# Side-chain swaps in a minibinder against the thioesterase YigI

The binder covered a surface of the medium/long-chain acyl-CoA thioesterase YigI, from Actinomycetota, where an extended N-terminus ran into a largely nonpolar helix. Beside them lay a second helix and the exposed edge of a β-strand, so the site offered both greasy side chains and free backbone groups.

Target sequence: MVTLDIGTARMVLAAQPFSVLLGARLEVFEKGRAILAVPMRENLKQQNGFLHGGVLAYAADNAITFAAGSTLGPEVLTSGVTISYVRPASGVTLRAEAEVTYTGRRQAVCRCDLYAVAEDGARVLSAVAQGSVLCVS

Starting minibinder, 68 residues: NRENFTPEEDERIEQYGRYLAAYFGVPGEEGEELARSLAELFRRDPELRREAERFVEEVLGTYIFFFR

Backbone model:
Amino acid sequence: MVTLDIGTARMVLAAQPFSVLLGARLEVFEKGRAILAVPMRENLKQQNGFLHGGVLAYAADNAITFAAGSTLGPEVLTSGVTISYVRPASGVTLRAEAEVTYTGRRQAVCRCDLYAVAEDGARVLSAVAQGSVLCVS
Amino acid sequence: NRENFTPEEDERIEQYGRYLAAYFGVPGEEGEELARSLAELFRRDPELRREAERFVEEVLGTYIFFFR
Repeated sequence: MVTLDIGTARMVLAAQPFSVLLGARLEVFEKGRAILAVPMRENLKQQNGFLHGGVLAYAADNAITFAAGSTLGPEVLTSGVTISYVRPASGVTLRAEAEVTYTGRRQAVCRCDLYAVAEDGARVLSAVAQGSVLCVS
Repeated sequence: NRENFTPEEDERIEQYGRYLAAYFGVPGEEGEELARSLAELFRRDPELRREAERFVEEVLGTYIFFFR
């Protein structure tokens, strides 16, 4: 059995067709923590030029799943995600920073803070999320 | 030799190139170039291709992160 490190986690991400479509990249993967980045391409924006809220929800969902997988093990399923949008996302990159706040034998609870990152590197909090993830094996 | 691969086989070879480029963490256009170079190598070297396929399938068969 191979070890789940950032290389293998990146391969898992690359096997998700929707993640490939969005251009998602795994920037950090370590025990209890994952950071997913999504480029703010024009075709991911809503009609007013901000990143679509669905993209933020995707990023929170997937970042939480990876963070939980680092503590629960290889087969996990996100059971719920709650997201609050606090500011329109404008910039060049969405950065979803997920962290495990609780790990039991069959469940993990995570928080995820989502930042819009400007071209100059400035970060603005655009959404906050919480989710739970279950072992399915 | 490209003439010896079906379209499905060709797509699988290119997909495995992308998986390994992702494993090495090479982003952007450089990663796409690495993926293409790996796919070309896999077309020419069946033994290396089988090794790569075994590794990729072990990873993806082990780690099942259900995306909602």

At the start, the binder's first and third helices gathered around target Met11, and its short C-terminal strand paired with target Pro74 and Val76. All structures described here, and all gains and losses in binding, were computational estimates rather than measurements.

## Design 1: V59W and R68D

Per the model, V59W with R68D probably lowered affinity sharply. Binder Val59, in the third helix, had nestled against target Val2, Thr8 and Met11, while the terminal Arg68 had hydrogen-bonded to the backbone of target Thr78. The variant could not be placed reliably. Tryptophan may have been too bulky, or aspartate repelled by target Asp61, but the effects could not be separated.

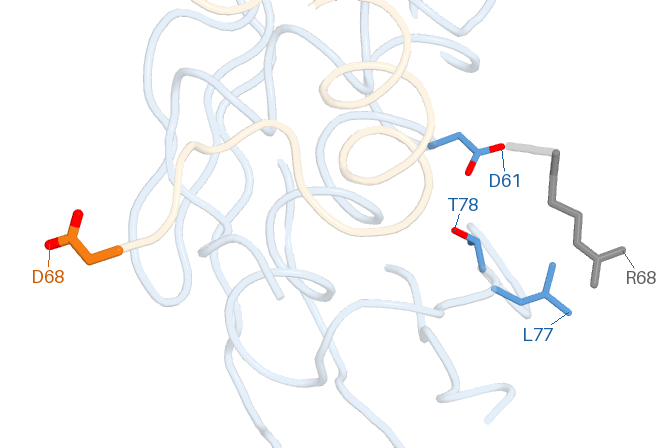
R68D laid onto the earlier pose near target Asp61, Leu77 and Thr78, with the old side chain gray, the new one orange and target residues blue. These views use one predicted model apiece and draw its polar contacts as dashes; the text follows the consensus of the predictions, so the two can differ.

## Design 2: T62A and Y63A

The binder bearing T62A and Y63A was predicted to stick worse than the running best, still the starting design. Binder Thr62 had only grazed the target, whereas Tyr63 had hydrogen-bonded to the backbone of target Val2 and Leu4 and leaned on Thr3 and Pro74. Ala63 merely brushed Pro74, and binder Phe66 lost its backbone bond to target Val76. The missing tyrosine seemed the likelier cause.

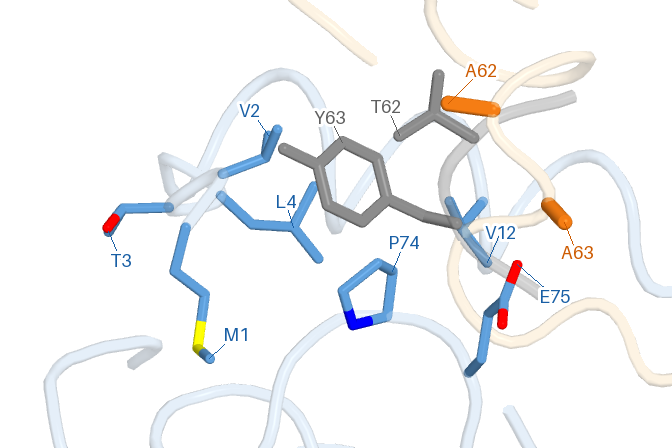
T62A and Y63A beside target Met1 to Leu4, Pro74 and Glu75.

## Design 3: G25D and G28Y

With G25D and G28Y in place, modelled engagement of the target was far worse than with the running best. Both glycines lay in a binder loop, Gly25 just reaching target Arg10 and Gly28 making no lasting contact. No dependable complex emerged, perhaps because the loop needed backbone angles that glycine adopts most easily.

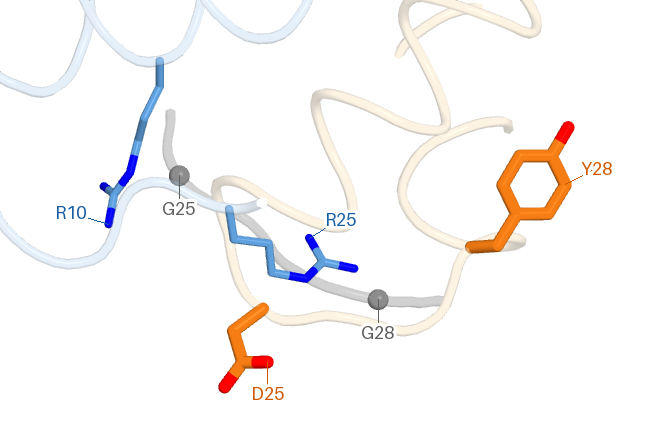
G25D and G28Y laid onto the earlier pose, with target Arg10 and Arg25.

## Design 4: P27E and R54E

Once P27E and R54E were introduced, the binder was predicted to bind more tightly, and both swaps were carried forward. In the binder's loop, Pro27 had made no steady contact, but Glu27 lay against target Arg25, a partner of opposite charge. Binder Arg68 also gained a hydrogen bond from its backbone to target Asp61. Position 54, in the third helix, stayed off the interface. The charge pairing offered a plausible explanation, though neither swap was tested alone.

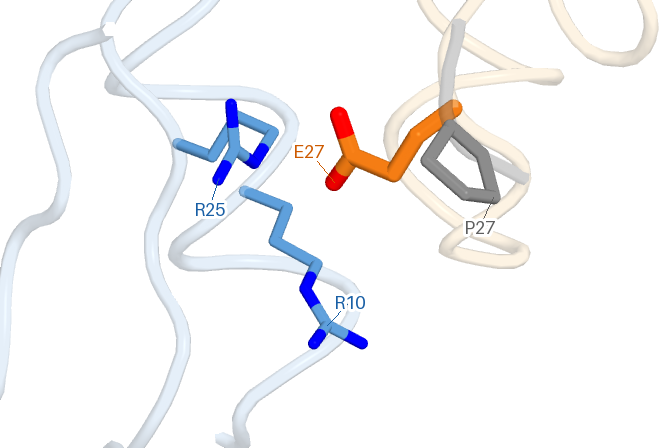
P27E with target Arg10 and Arg25.

## Design 5: F55V

By the model's estimate, F55V probably cut affinity severely. Binder Phe55, in the third helix, had rested on target Met11, and valine lost that contact. Aromatic rings suit methionine's polarizable sulfur, and a short, branched side chain presumably could not reach it.

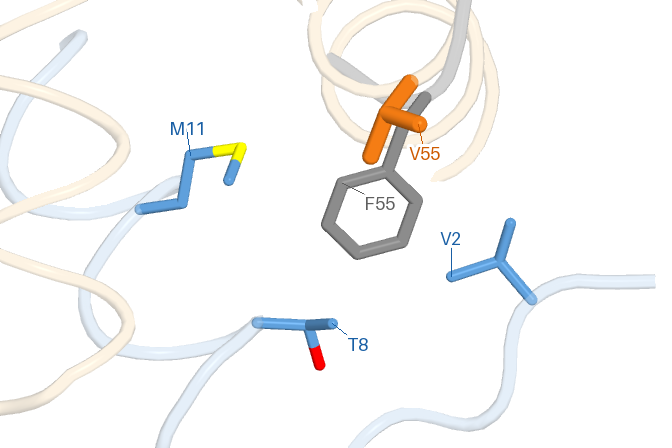
F55V with target Val2, Thr8 and Met11.

## Design 6: Y16D

The binder bearing Y16D was expected to hold the target better than the running best, and the swap was kept. Neither tyrosine nor aspartate at this first-helix position touched the target consistently. Binder Arg68 newly settled against target Leu77, but the contacts gave no direct explanation.

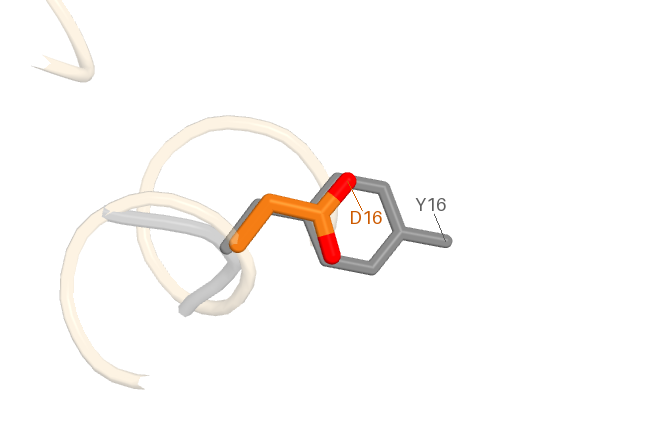
Y16D, with no target residue close enough to be drawn.

## Design 7: Y63A

With Y63A in place, the target was engaged far worse in the prediction than by the running best. Alanine in this binder loop touched target Val12 but gave up the tyrosine's hydrogen bonds to target Val2 and Leu4. Binder Glu58 and Val59 also lost interactions with Val2. Made alone, the swap suggested that Tyr63 held the target's N-terminus in position for its neighbours.

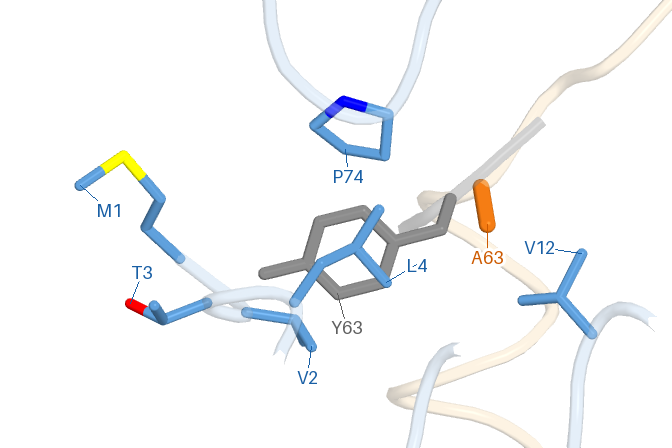
Y63A with target Met1 to Leu4, Val12 and Pro74.

## Design 8: F65L

After F65L, the binder was computed to bind more loosely. From the binder's strand, Phe65 had filled a pocket lined by target Leu4, Val12, Thr65, Phe66, Gly69 and Val76. Leucine instead met target Glu75 and Val136. Nonpolar character alone apparently could not replace the broad ring.

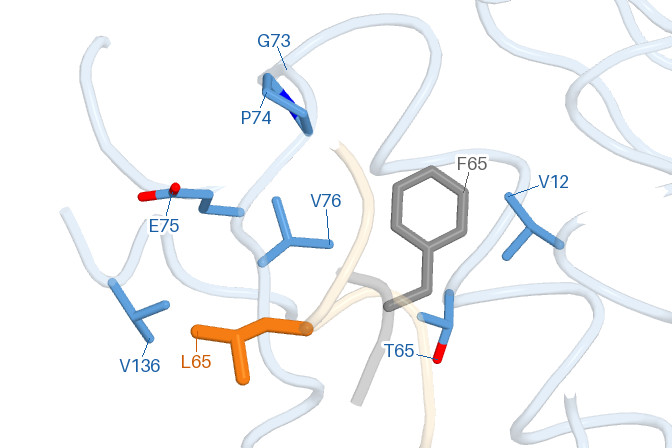
F65L with target Val12, Thr65, Glu75, Val76 and Val136.

## Design 9: N1Q and T62P

Per the model, N1Q with T62P probably caused a large drop in affinity. Binder position 1 had no stable contact either way. At the end of the third helix, Pro62 pressed on target Pro74, which threonine had only skimmed, while binder Glu58, Val59 and Tyr63 lost interactions with target Val2. Proline lacks a backbone NH and may have distorted the helix end, though its effect was not isolated.

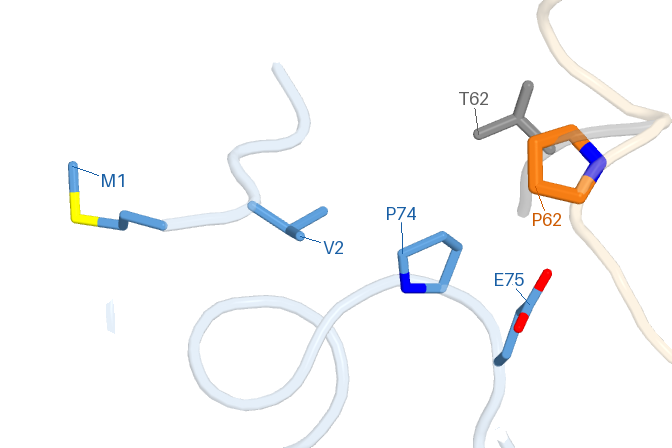
T62P with target Met1, Val2, Pro74 and Glu75.

## Design 10: F66R

The binder bearing F66R was predicted to stick better than the running best, which it replaced. Arg66 preserved the strand's backbone bonds to target Val76 and Thr78 and its packing against Leu77, while shedding the ring's contacts with Val76 and Val136. Binder Thr62 gained contact with target Met1. Backbone pairing seemed to matter more here than aromatic bulk, although the source of the gain remained unclear.

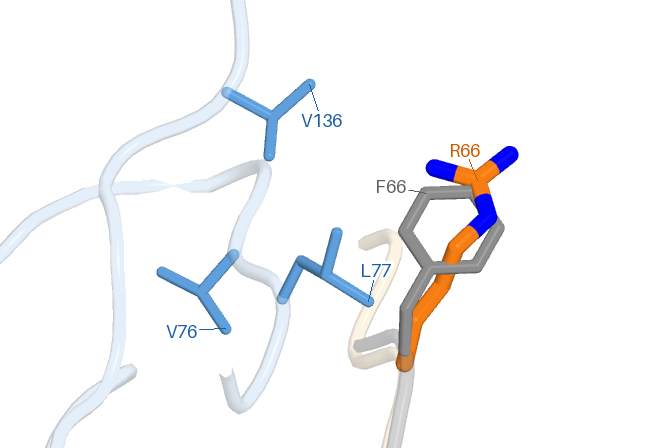
F66R with target Val76, Leu77 and Val136.

## Design 11: G25S

With G25S in place, predicted engagement fell below that of the running best. Serine in the binder's loop hydrogen-bonded to and lay against target Arg10, which glycine had scarcely reached. These added contacts did not explain the loss. As in design 3, removing glycine may have strained the loop.

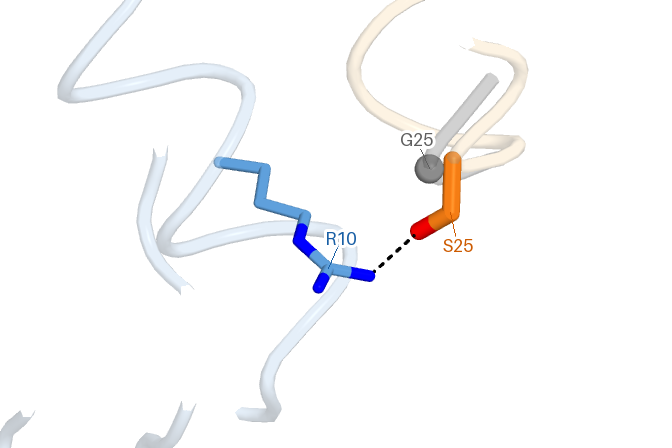
G25S with target Arg10.

## Design 12: L60M

Once L60M was made, the modelled binder held the target more loosely. Leu60, in its third helix, had covered target Met11, Val12 and Ala15. Methionine missed Val12, and binder Tyr19 slipped off Met11. Branched leucine probably fitted this patch better than a flexible, linear chain.

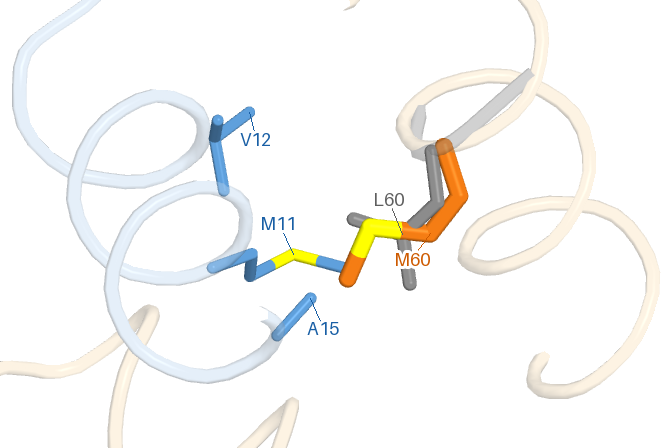
L60M with target Met11, Val12 and Ala15.

## Design 13: Y63P and F67I

The model indicated that Y63P with F67I probably reduced affinity greatly. Binder Tyr63 had gripped the target's N-terminus, and Phe67, just past the strand, had lain against target Gln16, Tyr58, Asp61 and Asn62. Without these rings, the binder's placement was uncertain. Design 7 suggested that losing Tyr63 could suffice, leaving the cost of F67I unknown.

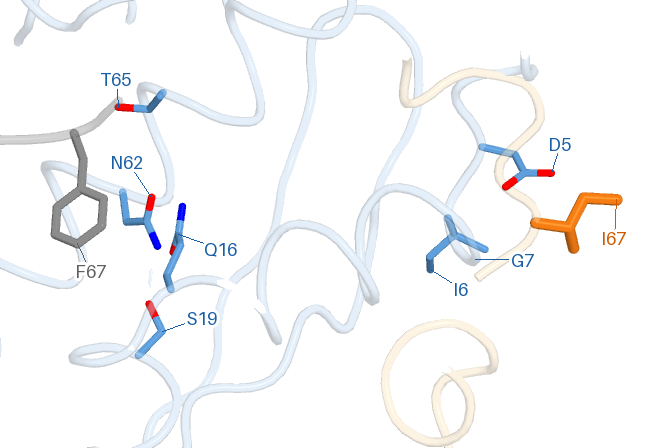
F67I laid onto the earlier pose, with target Gln16, Ser19, Asn62 and Thr65.

## Design 14: E58M

The binder bearing E58M was computed to stick far worse than the running best. Glu58, in the third helix, had touched target Val2 and hydrogen-bonded to its backbone, whereas methionine made no persistent contact. Binder Leu60, Thr62 and Tyr63 also parted from target Val12, Met1 and Thr3, respectively. The carboxylate likely helped to pin down the target's N-terminus.

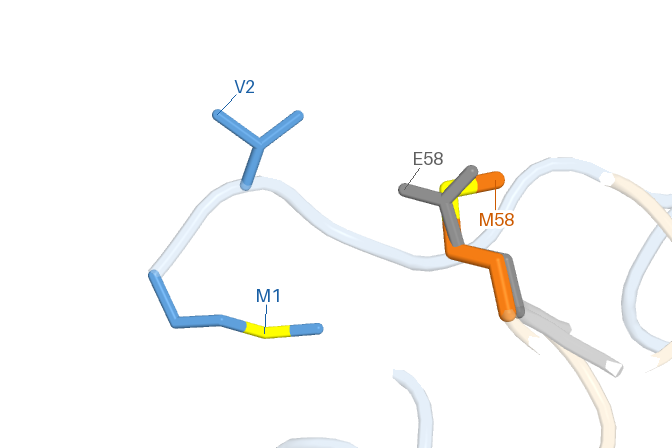
E58M with target Met1 and Val2.

## Design 15: L60P and I64R

With L60P and I64R in place, expected engagement was much poorer than with the running best. Binder Leu60 had sat on the target's first helix, and Ile64 had paired with the backbone of target Pro74 and Val76 while touching Glu75. No trustworthy arrangement was found. Proline could have broken the binder's third helix, but arginine may also have contributed.

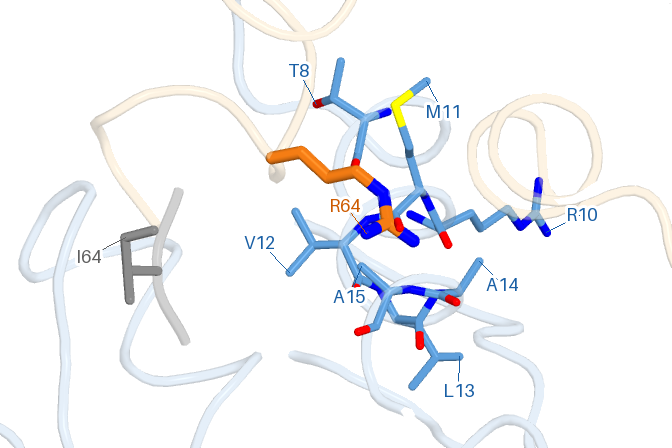
I64R laid onto the earlier pose, with target Thr8 and Arg10 to Ala15.

## Design 16: A22R

After A22R, the binder was predicted to bind far more loosely. Ala22, in its first helix, had lightly touched target Gly7, Arg10, Met11 and Ala14. The variant had no well-defined binding position. Arginine probably lacked room there and may have been repelled by Arg10.

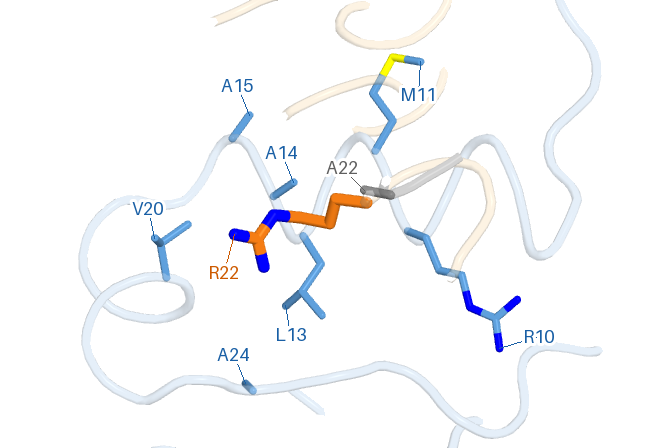
A22R laid onto the earlier pose, with target Arg10, Met11, Ala14 and Ala15.

## The final design and what the target wants

The best design overall was design 10, which carried Y16D, P27E, R54E and F66R. It was predicted to bind far better than the start, with a confidently modelled interface that included a salt bridge from binder Glu27 to target Arg25.

Final sequence: NRENFTPEEDERIEQDGRYLAAYFGVEGEEGEELARSLAELFRRDPELRREAEEFVEEVLGTYIFRFR

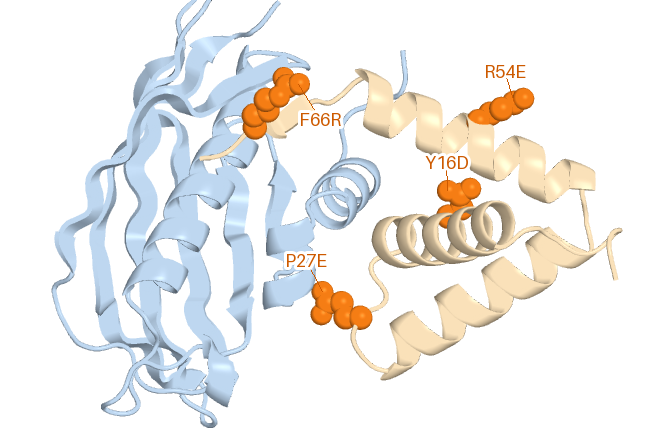
The final complex, with the target pale blue, the binder pale orange and the side chains changed by Y16D, P27E, R54E and F66R as orange spheres.

The predictions favored a snug nonpolar cluster around target Met11, formed by binder Tyr19, Tyr23, Phe55, Val56, Val59 and Leu60, with a ring preferred at 55 and leucine at 60. They favored hydrogen bonds from binder Glu58 and Tyr63 to the target's N-terminal backbone, and phenylalanine at binder position 65 in the adjoining pocket. Binder positions 64 and 66 paired with the target's strand edge through their backbones, and 66 did better with arginine than with phenylalanine. An acidic residue facing target Arg25 accompanied a gain, as did acidic residues at binder positions 16 and 54, away from the interface.

The predictions disfavored trimming the rings at binder positions 55, 63 and 65, removing the carboxylate at 58, placing arginine at 22, and replacing Gly25, even when that added a hydrogen bond. Bulk at 59 and proline in or just after the third helix also fared poorly, though only paired swaps tested them.